The target is a DUF2513 domain-containing protein from Herbaspirillum, possibly just one domain of the full protein. The site of interest spans helices, strands and loops, and offers a mix of hydrophobic side chains, charges and exposed backbone.

The target sequence: MKRDKALMGEILKQLASFGTLYGDVEKIQSALPGQVAPEVILHHLRLLYDRGLAAVDMHNFWRVTDQGYDALEAGGDLFSKHDAPPPGHRGIDN

The starting binder, a nanobody: QVQLVETGGGLVQPGGSLRLSCTASGFSIKHFAMNWVRQAPGKGLEWLSLIMGVFDFPSYADSVKGRFTISRDNAKNTLYLQMNSLQPDDTAVYFCARSKQNEDGPGEVIFAHWGQGTQVTVSS

Computed backbone of the complex, before any changes:
């Protein structure tokens, strides 16, 4: 499945728009323009997780991390392959 | 339409085993945290277990840890609960449910999309 950086940015933006509420795949899908399949949304959520820009809890509720807010505030190309953090198990909340 | 259907309940003797199934339609269980809960006669709901879809992490209530095993088959869109070493206190109606955020209390979890449940009776 391809990486769509524009979609990653849009998903992160929508997560930030939920205020104090977390996102799930259905809430994110409803907030996105067009018809994005749940599998595509999950793939890009995992990519945001890998970069430390989003976190997920044991109930699959997603939130933006502090680093994710920094990325949104910077604008432009949110993701550079030269700046990607190493893959890891980061941001799982309990 | 979202629907969950529990099956596999029945009558067993103490020390026996059962495997419960929960088949989902209208959504893919791999996208959500899925739970088993039960309700004993005259009692409230008791959470038993969940499996986190994204990272396949199972979690268990202390009362069933080591005896019950949650699993799923994403190709069949089906959640399972393997129950071993059953005792009379395990007698209940068993439900599967999808985790949902309580919009009136961020961070609070409620359960959505209940089936009719499946009866488990542990008796001599």
């Amino acid at each position: 499945m391809k990486r769509d950086k524009a979609l990653m940015g849009e998903i992160l933006k929508q997560l930030a728009s939920f205020g104090t509420l977390y996102g799930d795949v259905e809430k994110i899908q409803s907030a996105l323009p067009g018809q994005v399949a749940p599998e595509v949304i999950l793939h890009h959520l995992r990519l945001l997780y890998d970069r430390g820009l989003a976190a997920v809890d044991m109930h699959n509720f997603w939130r933006v991390t502090d680093q994710g807010y920094d990325a949104l505030e910077a604008g432009g190309d949110l993701f550079s392959k030269h700046d990607a953090p190493p893959p890891g198990h980061r941001g799982i909340d309990n | 339409q979202v629907q969950l259907v529990e099956t596999g309940g029945g009558l067993v003797q103490p020390g026996g085993s059962l495997r419960l199934s929960c088949t989902a339609s209208g959504f893919s269980i791999k996208h959500f945290a899925m739970n088993w809960v039960r309700q004993a006669p005259g009692k409230g709901l008791e959470w038993l277990s969940l499996i986190m879809g994204v990272f396949d992490f199972p979690s268990y209530a202390d009362s069933v840890k080591g005896r019950f095993t949650i699993s799923r088959d994403n190709a069949k869109n089906t959640l399972y609960l393997q129950m071993n070493s059953l005792q009379p206190d395990d007698t209940a109606v068993y439900f599967c449910a999808r985790s949902k955020q309580n919009e009136d209390g961020p961070g609070e979890v409620i359960f959505a999309h209940w089936g009719q449940g499946t009866q488990v009776t542990v008796s001599s």

Residues are numbered sequentially along each chain, not by an antibody scheme. Every structure and every effect on binding described here is computed, not measured.

At the start, the nanobody's first binding loop, CDR1, meets the target's helical Pro38, Glu39 and Leu42. CDR2 lies against target Arg46, Tyr49 and Val56, while CDR3 reaches target Leu21, Tyr22, His59 and Phe61. Each new design is made from, and compared with, the best so far: the incumbent.

What happens with Gly53Arg/Asn102Ser? Computed binding goes down. In the incumbent, Gly53 of CDR2 only grazes target Asn60, as Asn102 of CDR3 does target Leu21. The mutant cannot be placed reliably, so its contacts are unknown. A long arginine may be hard to fit where there was no side chain.

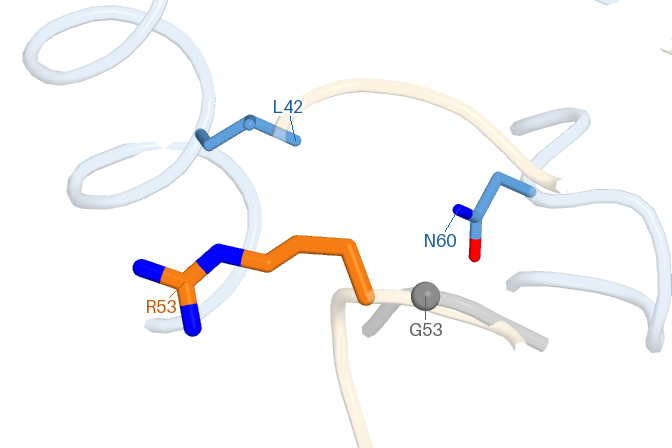
Gly53Arg near target Leu42 and Asn60, with the old residue in gray, the new one in orange and the target's residues in blue. Only one of the repeated predictions is pictured each time, with dashes for its possible hydrogen bonds; some don't hold up in repeat predictions, and the text doesn't count them.

How does Phe57Arg/Val109Ser fare? The pair is predicted to diminish binding. Binder Phe57 normally rests on target Ile92, and binder Val109 on target His59. No dependable structure emerges for the mutant, but both mutations replace a hydrophobic side chain with a polar one, which plausibly costs packing.

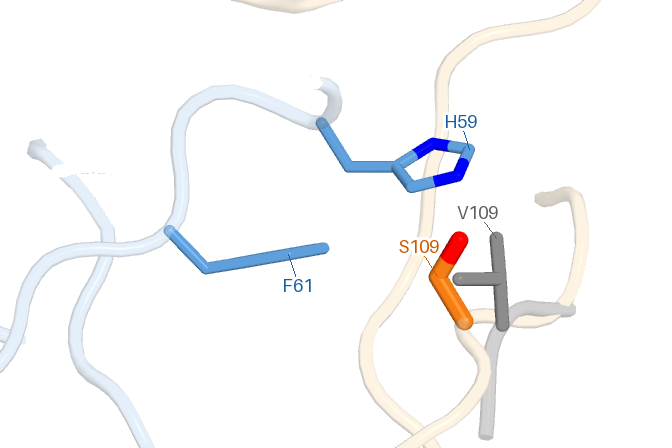
Val109Ser beside target His59 and Phe61.

What about His31Phe/Ala33Ser, both in CDR1? The modelled interface improves, and this design becomes the incumbent. Phe31 keeps the histidine's contacts with target Pro38, Glu39 and Leu42, along with its backbone hydrogen bond to target Asn60. Ser33 still touches target His59 and adds hydrogen bonds to the backbone of target Met58 and Asn60. A greasier ring should suit proline and leucine, and a small hydroxyl can satisfy exposed backbone, though the two contributions cannot be separated.

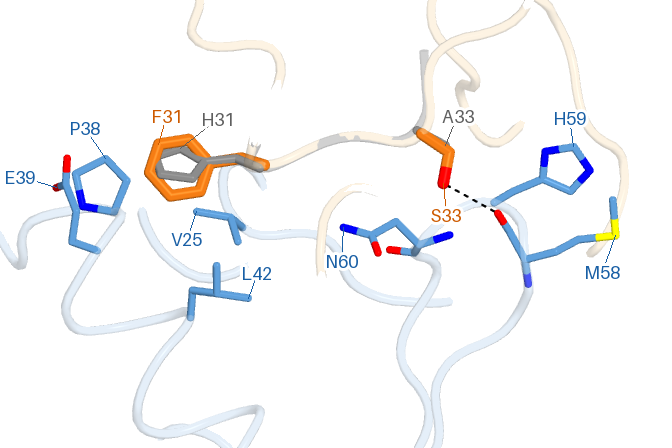
His31Phe/Ala33Ser among target Pro38, Glu39, Leu42, Met58, His59 and Asn60.

Where does Val54Leu/Gln101Val lead? Computed binding falls sharply, and the model settles on no clear arrangement. The incumbent's Val54 is surrounded by target Leu42, Arg46, Val56, Asn60 and Trp62, where leucine may be too large. Its Gln101 lies against target Leu21, Tyr22 and Phe61 and hydrogen-bonds to the Tyr22 backbone, something a valine side chain cannot do.

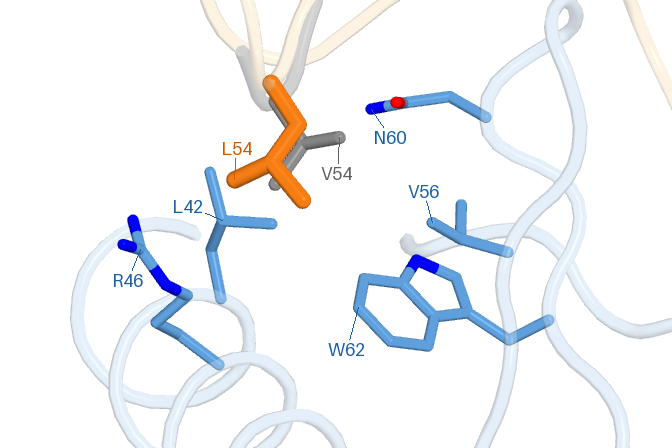
Val54Leu amid target Leu42, Arg46, Val56, Asn60 and Trp62.

And Val54Ala/Asp56Gly? This pair is predicted to be advantageous, and both mutations are carried forward. Ala54 gives up valine's packing but retains the backbone hydrogen bonds to target Arg46 and Asn60. Binder position 56 has no stable contact before or after. The contacts do not explain the gain; perhaps smaller residues let CDR2 sit with less strain.

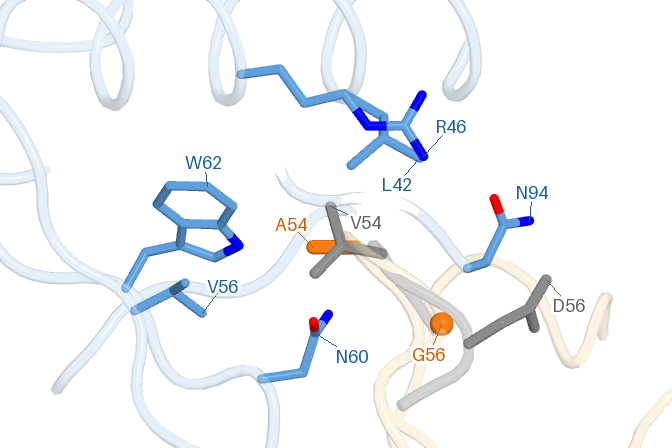
Val54Ala/Asp56Gly with target Leu42, Arg46, Val56, Asn60, Trp62 and Asn94.

What if Ser33Ala/Ala54Val restores two starting residues? The modelled interface deteriorates. Val54 recovers its packing around target Leu42 and Trp62, but Ala33 loses the hydrogen bonds to the backbone of target Met58 and Asn60, and binder Lys30 stops leaning on target Glu39. This fits a useful role for the serine hydroxyl, though valine may share the blame.

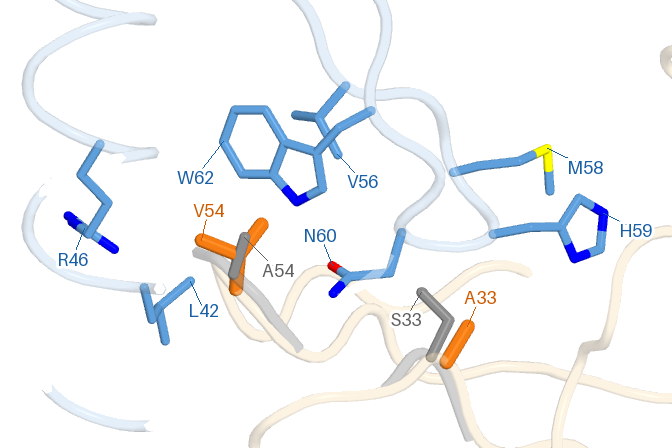
Ser33Ala/Ala54Val with target Leu42, Arg46, Met58, His59, Asn60 and Trp62.

What does Phe32Ala/Gln101Tyr do? It is predicted to be severely damaging, leaving no trustworthy pose. Alanine removes the binder ring that lies against target Glu26, while tyrosine replaces the amide that bonds to the backbone of target Tyr22. Either loss could matter.

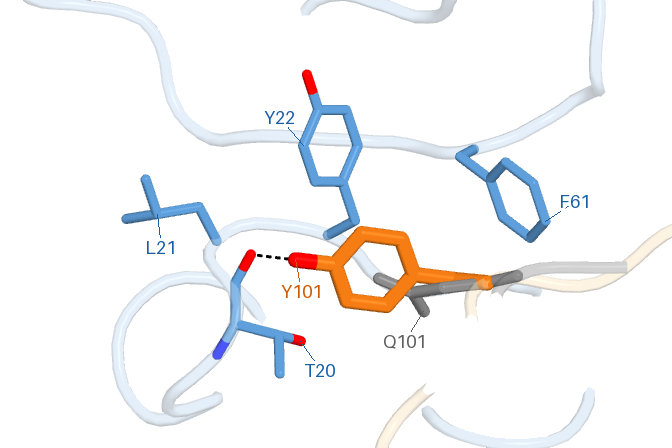
Gln101Tyr near target Thr20, Leu21, Tyr22 and Phe61.

How about Gln101Lys/Glu108Ser, both in CDR3? Computed binding goes down steeply. Lys101 still reaches target Tyr22 and Phe61, but loses target Leu21 and the backbone hydrogen bond. Ser108 drops glutamate's faint contact with target Phe61, and binder Pro106 comes away from target Thr20 and Leu21. Lysine has the reach for this spot, but apparently cannot stand in for the amide.

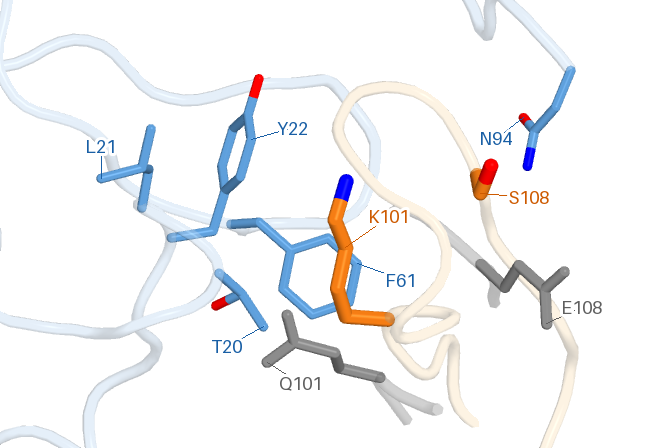
Gln101Lys/Glu108Ser with target Thr20, Leu21, Tyr22, Phe61 and Asn94.

What comes of two tyrosines, Phe57Tyr/Gln101Tyr? Together they are predicted to diminish binding. Tyr57 loses phenylalanine's contact with target Ile92. Tyr101 lies against target Thr20, Tyr22 and Phe61, and hydrogen-bonds to the backbone of Thr20 instead of Tyr22. Binder Pro106 again leaves target Thr20 and Leu21, suggesting that the new bond comes at the expense of the loop's wider fit.

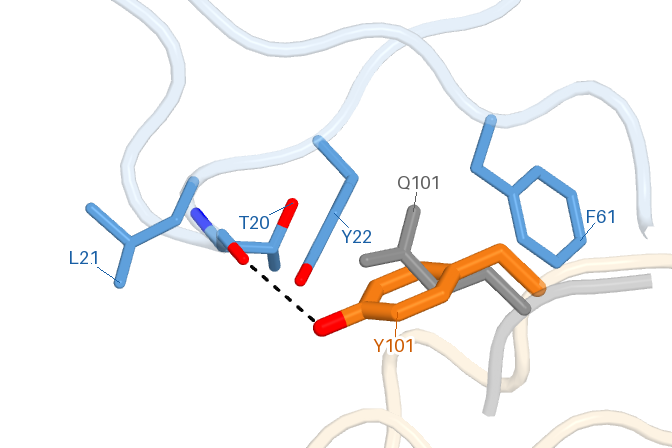
Gln101Tyr alongside target Thr20, Leu21, Tyr22 and Phe61.

How does the complex respond to Ala54Gln/Pro106Asn? The modelled interface deteriorates badly. Gln54 touches target Leu42 and hydrogen-bonds to target Arg46 and Asn60, but Asn106 has none of proline's hold on target Thr20 and Leu21. Binder Phe55 and Lys30 also lose their packing against target Val56 and Glu39, respectively. A new salt bridge from binder Glu103 to target Lys27 seems too little to compensate.

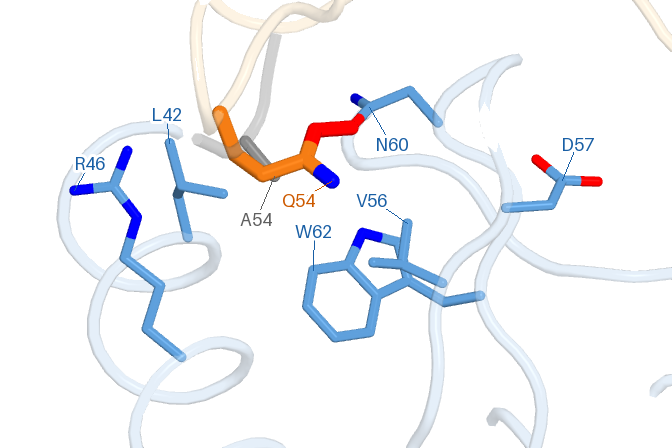
Ala54Gln among target Leu42, Arg46, Val56, Asp57, Asn60 and Trp62.

What is the effect of Leu50Phe/Gln101Ile? Computed binding drops a long way, and the binder's position becomes uncertain. Phenylalanine might crowd target Met58, which the incumbent's Leu50 already touches. Isoleucine at 101, like valine earlier, branches close to the main chain and has no polar group to offer target Tyr22.

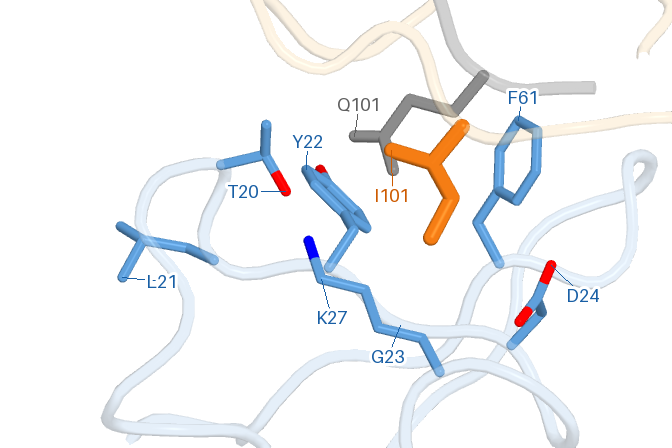
Gln101Ile near target Thr20 through Asp24, Lys27 and Phe61.

What follows from Lys30Glu/Ala112Gly? The design is predicted to be damaging. Binder Lys30 forms a salt bridge with target Glu39, whereas Glu30 loses that partner and touches target Leu42 instead. Binder position 112 makes no lasting contact either way. Putting like charges together is the simplest explanation, although glycine could also loosen CDR3.

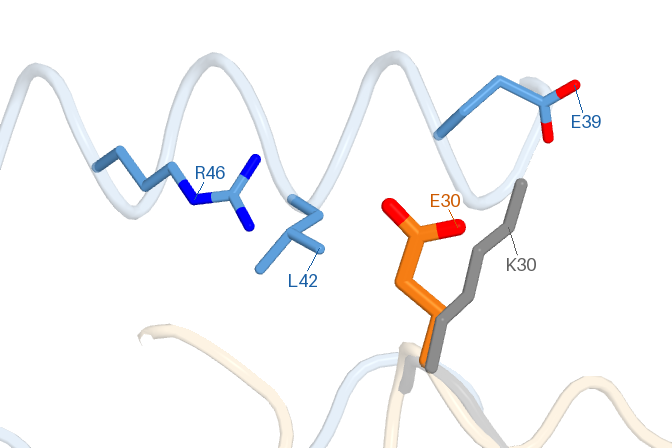
Lys30Glu beside target Glu39, Leu42 and Arg46.

Does Gly56Phe/Phe111Pro make a difference? It is predicted to diminish binding greatly. Neither original binder residue has a steady partner on the target, and the mutant yields no reliable complex, so contacts cannot explain this. Removing a glycine and adding a proline both restrict the backbone, which may distort the loops.

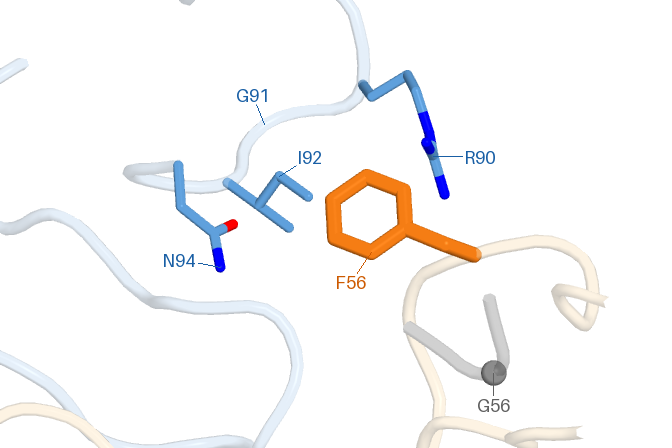
Gly56Phe near target Arg90, Gly91, Ile92 and Asn94.

How do the neighbors Phe32Lys/Ser33His perform? Computed binding plunges. With no credible pose, there is no telling whether Lys32 pairs with target Glu26, which the phenylalanine touches. Histidine is probably too bulky for the spot where binder Ser33 bonds to the backbone of target Met58 and Asn60.

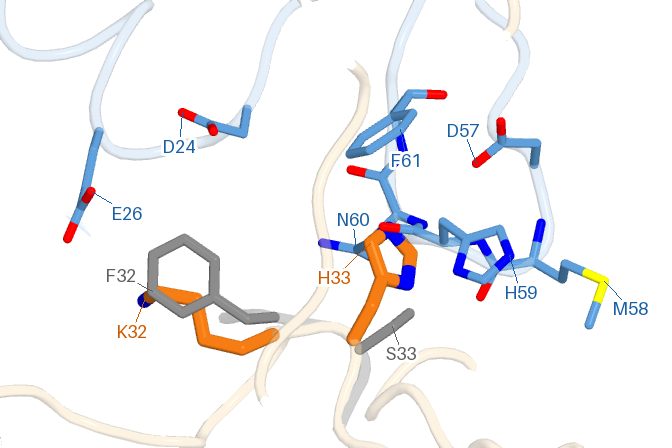
Phe32Lys/Ser33His laid onto the incumbent's pose, with target Asp24, Glu26 and Asp57 through Phe61.

What about Phe31Asn/Ala54Val? Here the modelled interface deteriorates. Asn31 keeps the backbone bond to target Asn60 and a contact with target Val25, but loses target Pro38, Glu39 and Leu42. Val54 packs as it did before, and binder Gly53 gains a backbone bond to target Asn60. Meanwhile, binder Lys30 loses its salt bridge and binder Phe55 leaves target Val56. A small polar residue at 31 seems a poor cover for the helix, though valine may contribute too.

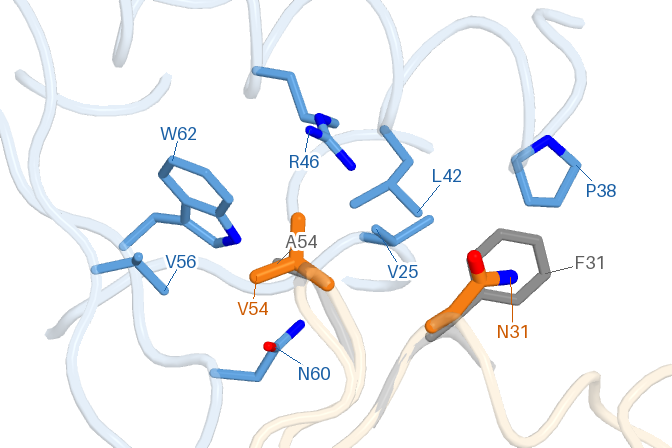
Phe31Asn/Ala54Val with target Val25, Pro38, Leu42, Arg46, Val56, Asn60 and Trp62.

What does Ser28Gly/Gly105Arg bring? It is predicted to boost binding, and takes over as the incumbent. Neither binder position contacts the target consistently, before or after, so the contacts offer no explanation. Altered loop flexibility or a longer-range effect of the added charge is possible.

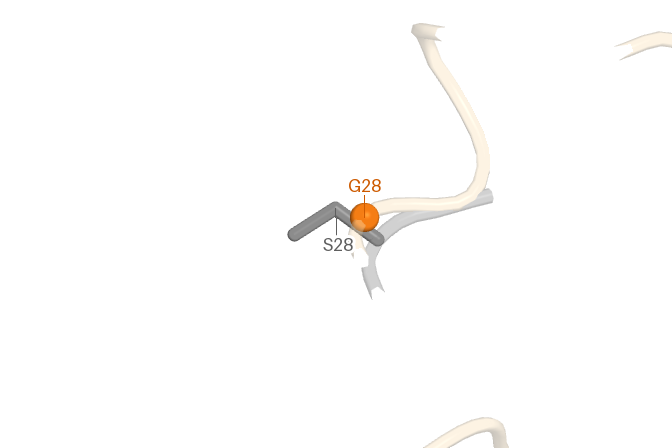
Ser28Gly, with no target residue close enough to be drawn.

How does Gly53Ala/Gln101Tyr compare? Computed binding is far lower. Ala53 now presses against target Asn60, while Tyr101 keeps glutamine's packing partners but lacks its bond to target Tyr22. Elsewhere, binder Ser33 gains a bond to the backbone of target His59, and binder Trp47 meets target Met58. However, binder Phe31, Phe32 and Phe55 lose target Val25, Asp24 and Arg46, respectively, hinting that the added bulk shifts the whole fit.

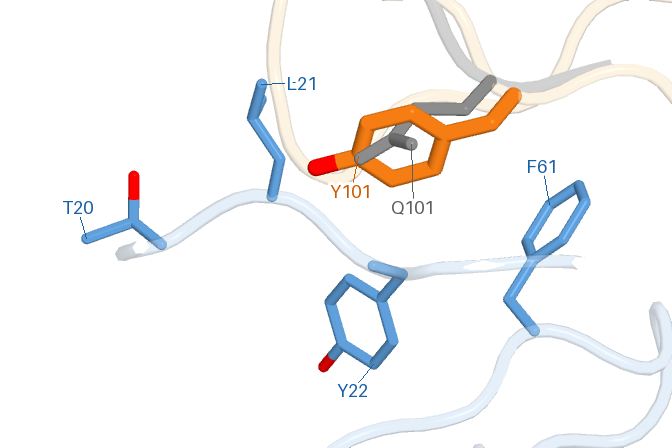
Gln101Tyr with target Thr20, Leu21, Tyr22 and Phe61.

And what of Phe31Leu/Gln101Tyr? The modelled interface deteriorates markedly. Leu31 preserves most of the ring's contacts but misses target Val25. Tyr101 trades target Leu21 for Thr20 and again lacks the bond to target Tyr22, while binder Phe32 loses target Asp24. Binder Phe57 gains target His89 and binder Glu103 forms a salt bridge with target Lys27, apparently without offsetting those losses.

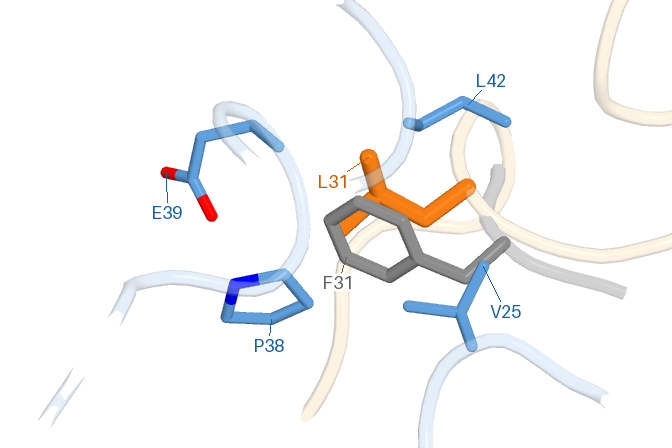
Phe31Leu near target Val25, Pro38, Glu39 and Leu42.

The best design overall is therefore His31Phe/Ala33Ser plus Val54Ala/Asp56Gly plus Ser28Gly/Gly105Arg. Its computed binding is far better than that of the starting nanobody, though confidence in the modelled interface is only moderate.

Its sequence: QVQLVETGGGLVQPGGSLRLSCTASGFGIKFFSMNWVRQAPGKGLEWLSLIMGAFGFPSYADSVKGRFTISRDNAKNTLYLQMNSLQPDDTAVYFCARSKQNEDRPGEVIFAHWGQGTQVTVSS

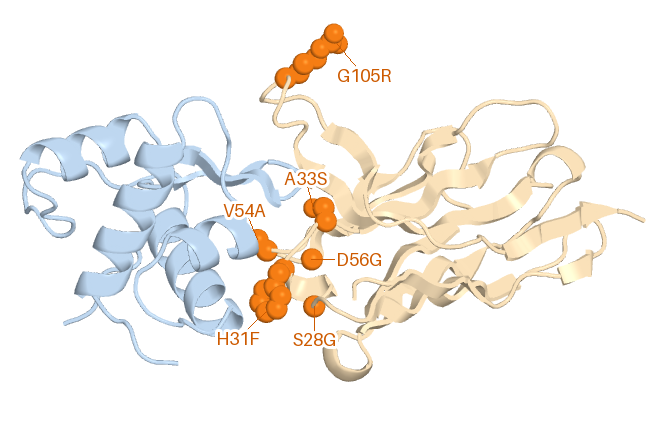
The final complex, with the target in pale blue, the binder in pale orange and the side chains that differ from the start as orange spheres.

So what does this target want? The predictions favor compact polar groups that reach its backbone, surrounded by hydrophobic packing. Binder Ser33 serves target Met58 and Asn60 this way, and binder Gln101 serves target Tyr22. Every design replacing that glutamine fares worse, although each carries a second mutation.

In CDR1, the models prefer an aromatic Phe31 across target Val25, Pro38, Glu39 and Leu42, Phe32 against target Asp24 and Glu26, and a positive Lys30 near target Glu39. In CDR2, they favor small residues at 53, 54 and 56, with the backbone of 54 bonding to target Arg46 and Asn60. They also retain nonpolar Leu50, Pro106 and Val109 against the target's loops. Binder Phe55 on target Arg46 and Tyr49, Arg98 paired with target Glu26, and Ser99 bonded to target His59 are part of the interface too, but are never varied.

The predictions argue against bulk at binder positions 33, 53, 54 and 56, a negative charge at 30, proline at 111, and giving up the amide at 101, even when new contacts appear in exchange.